How can a small helical protein grip a surface that mixes greasy side chains with charged and polar ones? Covering the first kind is generally favorable, while burying the second carries a cost unless they find partners. The surface here spans helices and strands of a MarR family EPS-associated transcriptional regulator from Betaproteobacteria.

Target: MASRQIHIKEDTDFRILRILQQNPEVSQRDLARELGMSLGGLNYCLKALIDKGFVKLSNYQNSKHKLKYVYVLTPSGLAQKVAMTGRFLKRKMQEHAALQQEIQELRQELSTTESCIAGSNPGVSVNQSDLDSNVDNDGVFSPDAGVSR

Starting binder, 73 residues: DEDIFYIEFYELKDLVEKAKNGEVSPEDVKKKVKEFFESVEEKGIEPSDKDIVDLNNMIDELEEIIEEEEKQQ

Modelled complex:
């Protein structure tokens, strides 16, 4: 329970830093909507990132409607985002591998079922090898697959 | 005076909460926040990064209340 909540907090911080790096002029409203957060929740997270020294504001302009600024990731904020990227990518790769395995199992179940049906109805046989070569696309159609380092 | 800045700053935060409860007009509070921006600029006070985030958040929350009331009409 507690470790799942830690990953949710880190994933939230990572997504904030990632969006700010890509769109430093994003508004709090748009950022909260993109993340599915309340404005109050986002405000708290932004202030925490500023307190940690990961984010600062720049190019302040006072207007009658709002103070306009640009979010800037500090050097430590960028380093932290890079570290979070590695952990986030690792989790996503694990999810992807598990999904690929499940898809492969389902394909084999369908192939076994189709083989039984095709054996009973020989005029309907279909060559599935070309489809299976696309499944091998997990290793990607890369001419470099056999190249040594 | 920076003390006066924070006194008004926290009064604005209280007014935003009252607007959420329907105790005051969100448009009136939004006007007060904008007047606060003008006062800060006139006095040459530079808010901290967190205060800038809070001040803009106040405007965003008030605009959401106003927009939600307009949709219900």
């Amino acid at each position: 329970m507690a470790s799942r909540q830690i990953h949710i907090k880190e994933d939230t911080d990572f997504r904030i830093l990632r969006i700010l790096q890509q769109n430093p002029e994003v508004s709090q409203r748009d950022l909260a909507r993109e993340l599915g957060m309340s404005l109050g929740g986002l405000n708290y997270c932004l202030k925490a990132l500023i307190d940690k020294g990961f984010v600062k504001l720049s190019n302040y302009q006072n207007s009658k409607h709002k103070l306009k600024y640009v979010y800037v990731l500090t050097p430590s904020g960028l380093a932290q985002k890079v570290a979070m990227t590695g952990r986030f990518l690792k989790r996503k790769m694990q999810e992807h591998a598990a999904l690929q395995q499940e898809i492969q199992e389902l394909r084999q179940e369908l192939s076994t079922t189709e083989s039984c049906i095709a054996g009973s109805n020989p005029g309907v046989s279909v060559n599935q090898s070309d489809l299976d070569s696309n499944v091998d696309n997990d290793g990607v159609f890369s001419p470099d697959a056999g190249v040594s380092r | 005076d920076e003390d006066i800045f924070y006194i008004e700053f926290y009064e604005l935060k209280d007014l935003v909460e009252k607007a959420k409860n329907g105790e005051v007009s969100p448009e009136d509070v939004k006007k007060k926040v904008k007047e606060f921006f003008e006062s800060v600029e006139e006095k040459g006070i530079e808010p901290s990064d967190k205060d800038i985030v809070d001040l803009n958040n106040m405007i965003d929350e008030l605009e959401e209340i106003i927009e939600e009331e307009e949709k219900q009409q």

All structures here are computed, so every effect on binding is a prediction, not a measurement. Each mutant is made from, and compared with, the best design so far, called the template. Mutated residues belong to the binder, and the partners they touch belong to the target.

What do E41D, N57S and I59A do together? On binder helix 2, E41 hydrogen-bonds to N62. On helix 3, N57 hydrogen-bonds to Q28 and the L39 backbone and touches N43, while I59 rests on K66.

Result: The mutant ranks far lower. D41 loses the hydrogen bond, S57 only grazes Q28 and N43, and A59 has no steady partner. The shorter side chains probably leave gaps.

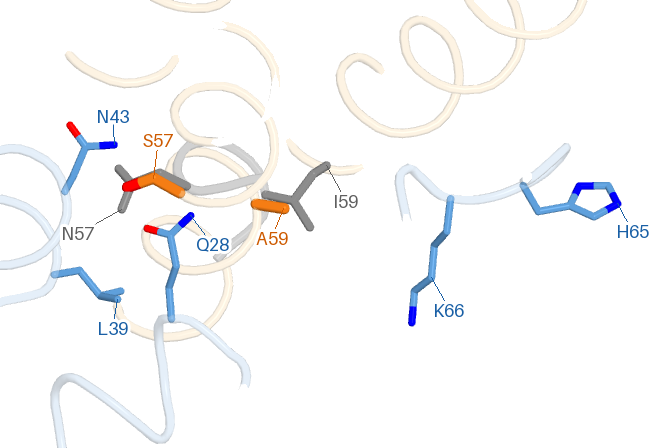
N57S and I59A (old side chains gray, new orange) with target Q28, L39, N43 and K66 (blue). Here and below, any dashes link polar atoms that lie close in one sampled model; the description keeps to bonds found in a majority of the models.

How does E41H, N56L and E67D fare? E41 bonds to N62, helix 3's N56 touches K66 and bonds to the backbone of target L67, and binder E67 forms a salt bridge with R29.

Result: The modelled interaction gets stronger, and this becomes the template. The pose shifts: H41 meets K66, L56 lightly brushes target L57, L67, Y69 and Y71, and D67 keeps the bridge. Binder F37 gains Y69, and binder D60 bonds to the Q28 backbone. Leucine may suit this greasy patch, but no mutation can be credited alone.

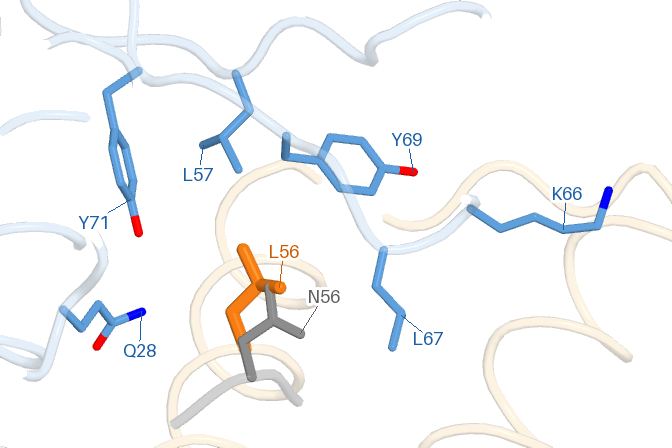
N56L with target L57, L67, Y69 and Y71.

What about L56F, I59L and E63M, all on helix 3? L56 skims that patch, I59 now rests on target L67, and E63 grazes R29.

Result: The mutant is predicted to bind far worse, with no reliable placement on the target. Phenylalanine may crowd the patch, though the cause is uncertain.

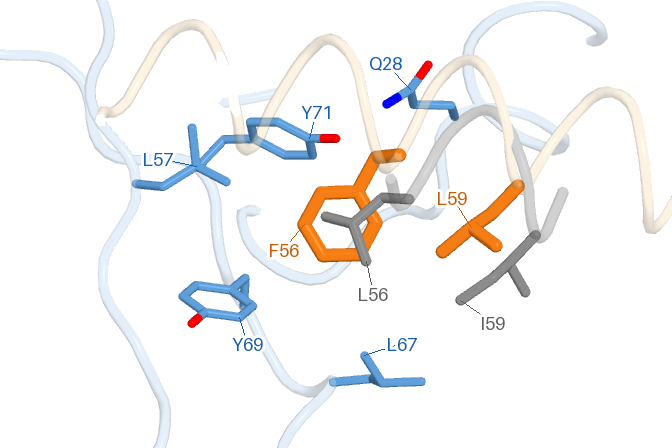
L56F and I59L overlaid on the template's pose, near target L67, Y69 and Y71.

What happens with D49S alone? This helix 3 aspartate touches target I50 and L57 and hydrogen-bonds to the latter's backbone.

Result: It is predicted to impair binding severely, leaving the pose uncertain. Serine, shorter and uncharged, probably cannot replace aspartate's hold on the target strand.

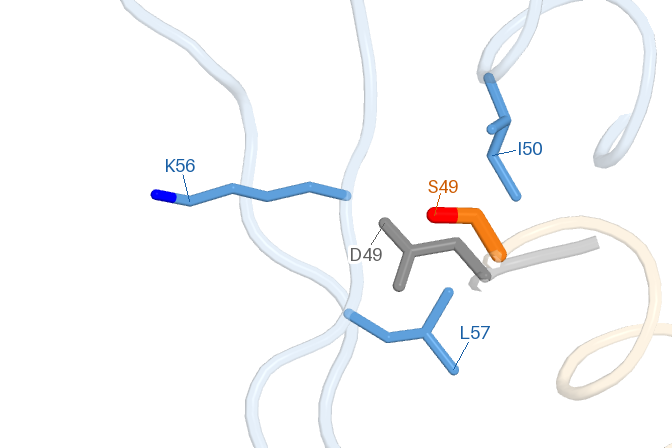
D49S overlaid on the template's pose, near target I50, K56 and L57.

How do K34F, V53W and E64Q compare? Helix 2's K34 touches target L67. On helix 3, V53 sits against target L46 and L57, with a backbone hydrogen bond to Q28, and E64 touches R29.

Result: The mutant ranks far lower and finds no dependable pose. Tryptophan plausibly overfills valine's space, although the other mutations may contribute.

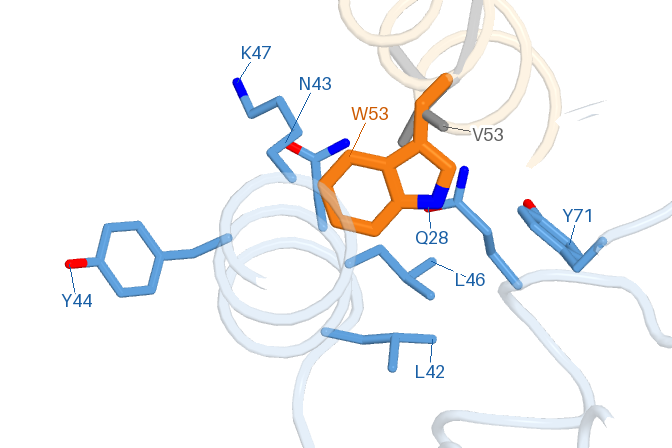
V53W overlaid on the template's pose, near target Q28, N43 and L46.

What follows from I52P, L56M and E64D? Helix 3's I52 lies against target L57 and Y69, L56 skims the same patch, and E64 touches R29.

Result: The modelled interaction gets much weaker, without a trustworthy pose. Proline lacks the backbone NH that a helix needs, making it the likeliest cause.

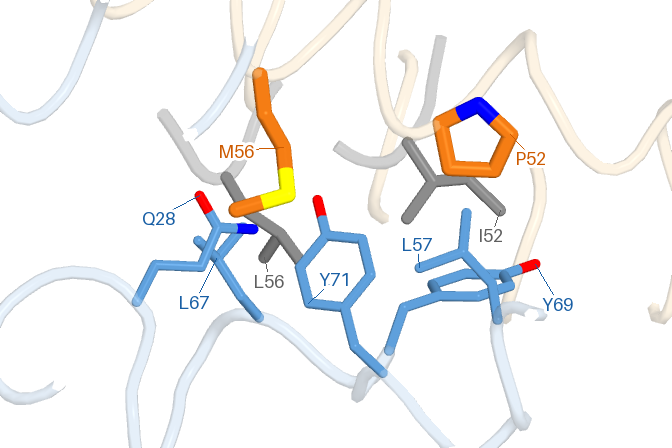
I52P and L56M with target L57, L67 and Y69.

What is the effect of D54R, N57S and E64Q? Helix 3's D54 hydrogen-bonds to N43 and pairs with K47, N57 bonds to Q28 and the L39 backbone, and E64 touches R29.

Result: They are predicted to diminish binding sharply, and the binder cannot be placed with confidence. Arginine may repel K47, while serine offers less contact.

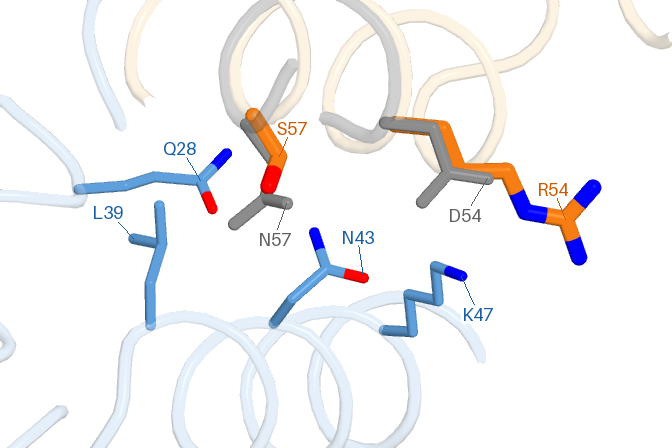
D54R and N57S with target Q28, N43 and K47.

What about E63K, E64Y and D67E, late in helix 3? All three old residues face R29: E63 grazes it, E64 touches it and D67 forms a salt bridge.

Result: The mutant ranks lower. E67 keeps the bridge, but K63 and Y64 make no lasting contact. Removing two acids near an arginine may be the cost.

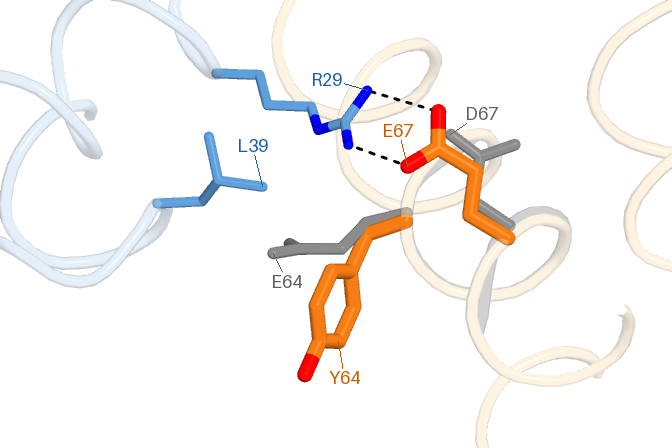
E64Y and D67E with target R29 and L39.

How do I52Q, D54Q and L56M fare? I52 lies on target L57 and Y69, D54 engages N43 and K47, and L56 brushes the tyrosines.

Result: The mutant is predicted to bind far worse. Yet Q52 adds a hydrogen bond to Y69, Q54 bonds to N43 and K47, and M56 meets both tyrosines. These gains may not repay losing a salt bridge and making a greasy contact polar.

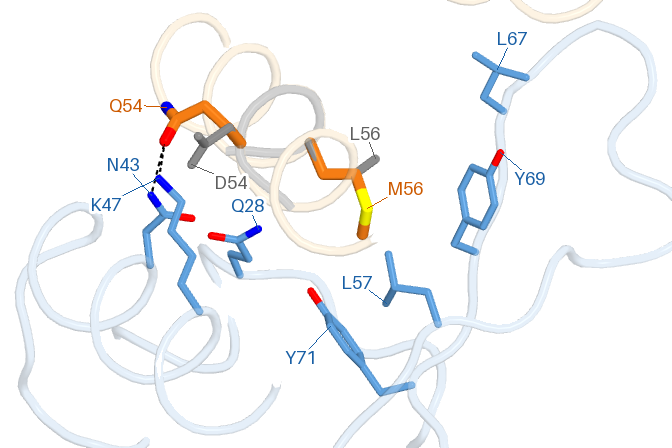
D54Q and L56M with target N43, K47, Y69 and Y71.

What does I59H do alone? The isoleucine rests on target L67.

Result: The ranking is about unchanged. H59 has no steady partner, suggesting that this contact contributes little.

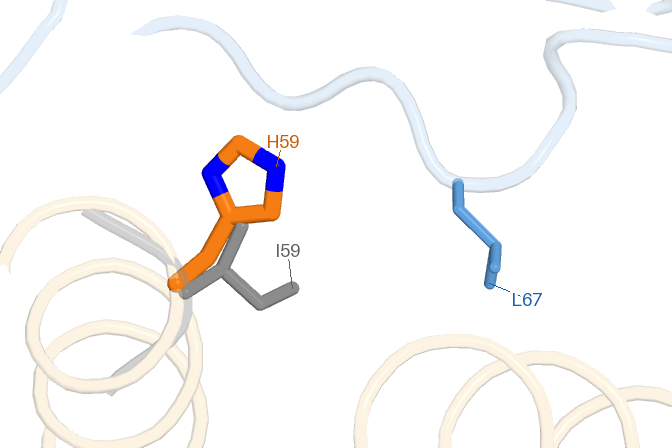
I59H with target L67.

And K50T? This helix 3 lysine lies against target K47 and I50 and forms a salt bridge with D51.

Result: Predicted binding holds level. T50 still touches K47 and I50, so the lost bridge appears dispensable.

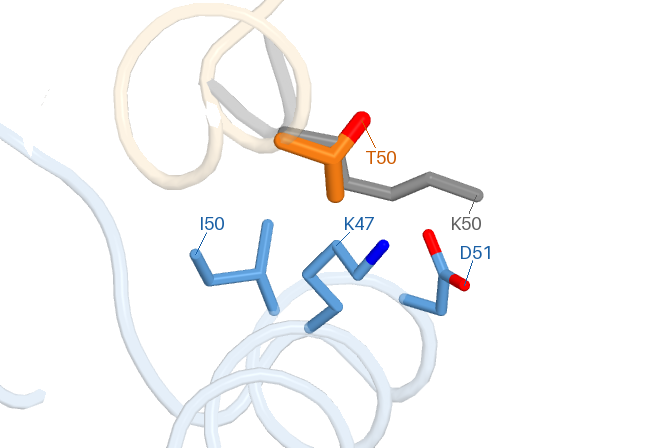
K50T with target K47, I50 and D51.

What do F37V, K50N and E63W do together? Helix 2's F37 lies on target L67 and Y69, K50 pairs with D51, and E63 grazes R29.

Result: The modelled interaction gets much weaker. V37 loses Y69, N50 bonds to D51 but leaves target I50, and W63 makes a backbone hydrogen bond with R29. Valine may be too short, though its role is not isolated.

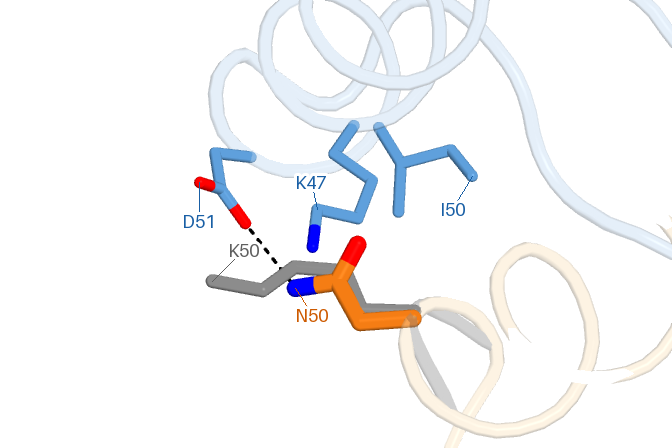
K50N with target K47, I50 and D51.

How does F37L fare alone? The phenylalanine again starts against target L67 and Y69.

Result: It is predicted to improve binding and joins the template. L37 keeps Y69, and binder L56 now settles against that ring too. Leucine probably retains enough reach while allowing a closer fit.

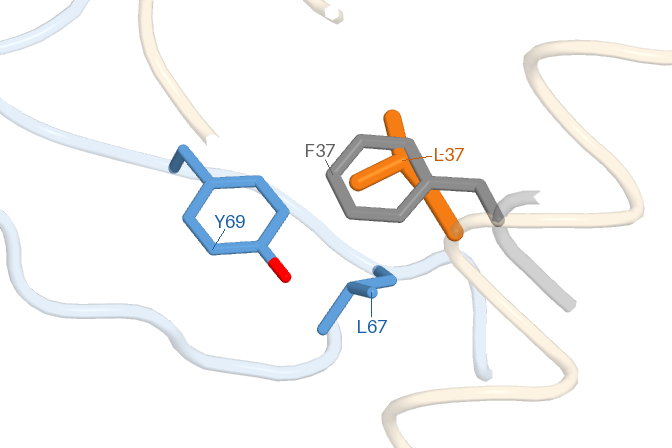
F37L with target L67 and Y69.

What about D54E, L56N and E61M? D54 engages N43 and K47, L56 rests on Y69, and helix 3's E61 grazes L39.

Result: The mutant ranks far lower. E54 keeps both partners and M61 gains L39, but N56 barely reaches Y69 and binder L37 loses it. Loosened packing around that tyrosine is a plausible cause.

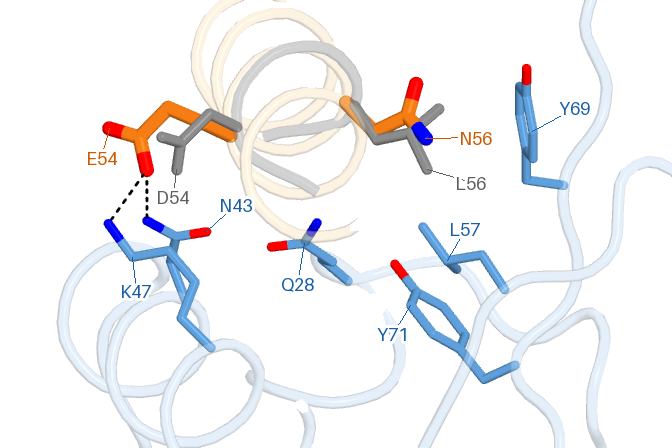
D54E and L56N with target N43, K47 and Y69.

What does E64D do alone? The glutamate now touches R29 and L39.

Result: The modelled interaction stays about as strong. D64 leaves L39 but forms a salt bridge with R29, as does binder E63. Either acid seems to serve.

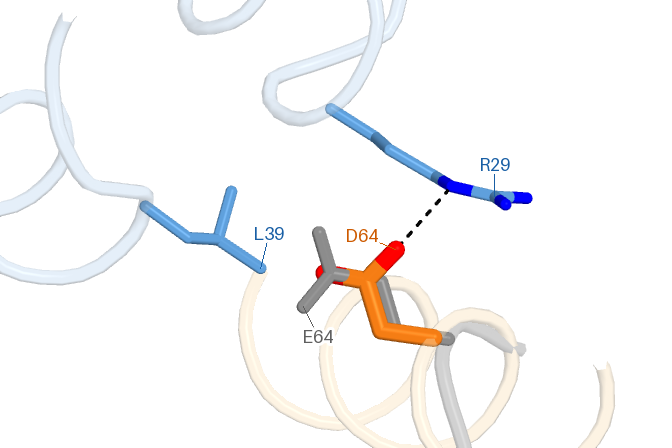
E64D with target R29 and L39.

And E63K alone? The glutamate only grazes R29.

Result: The ranking hardly moves. K63 is similarly peripheral, which probably explains why the charge reversal is tolerated.

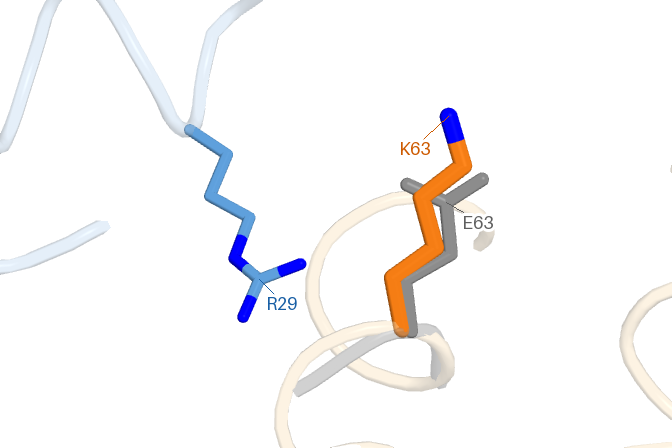
E63K with target R29.

How do K50T, N57Y and E63D compare? K50 pairs with D51, N57 bonds to Q28 and the L39 backbone, and E63 grazes R29.

Result: Predicted binding is much the same. T50 loses the bridge and D63 stays peripheral. Y57 gives up the hydrogen bonds but lies against L39, G40 and N43, so broader packing may compensate.

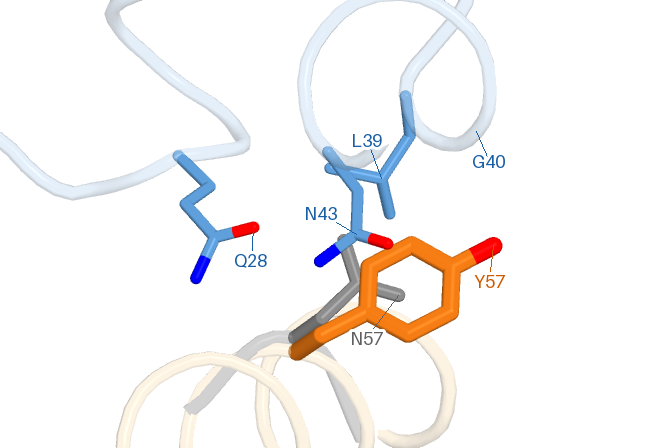
N57Y with target Q28, L39, G40 and N43.

What happens with E38Q? This helix 2 glutamate touches target L67 and hydrogen-bonds to its backbone.

Result: The mutant ranks about level. Q38 only brushes target Q61, H65, K66 and L67, so the bond seems to add little.

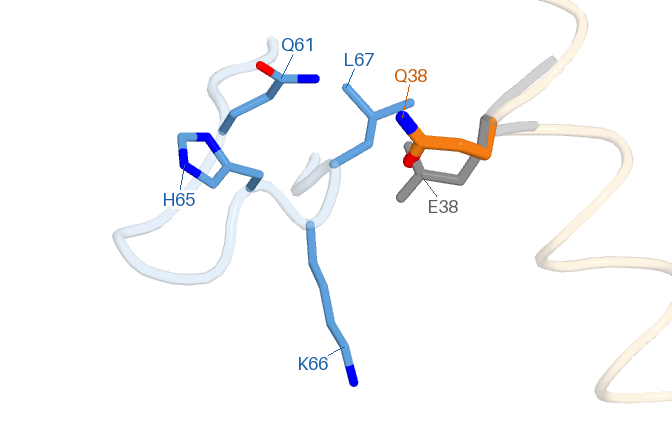
E38Q with target Q61, H65, K66 and L67.

The best design carries F37L, E41H, N56L and E67D. It ranks far higher than the start and has a confidently predicted interface.

Final binder: DEDIFYIEFYELKDLVEKAKNGEVSPEDVKKKVKEFLESVHEKGIEPSDKDIVDLLNMIDELEEIIDEEEKQQ

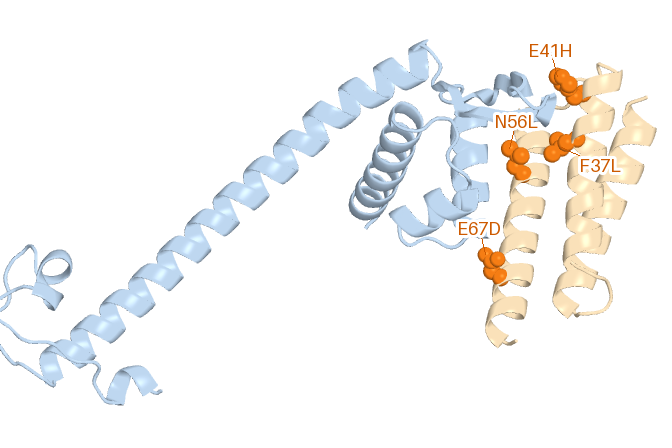
The final complex, with the target pale blue, the binder pale orange and mutated side chains as orange spheres.

What does this target want from a binder? The predictions favor medium-sized greasy side chains, binder L37, I52, V53 and L56, over the surface formed by target L46, L57 and Y69. They also favor binder D49 at the backbone of target L57, D54 beside N43 and K47, and acids at binder 60, 64 and 67 around R29. Binder 57 accepts asparagine or, in one combination, tyrosine, while binder 38, 50, 59 and 63 tolerate some change.

The clearest thing to avoid is serine at binder 49. The predictions also disfavor proline or glutamine at 52, bulky rings at 53 or 56, replacing D54, and shrinking 37 to valine or 57 to serine, though each of these is tested only alongside other mutations.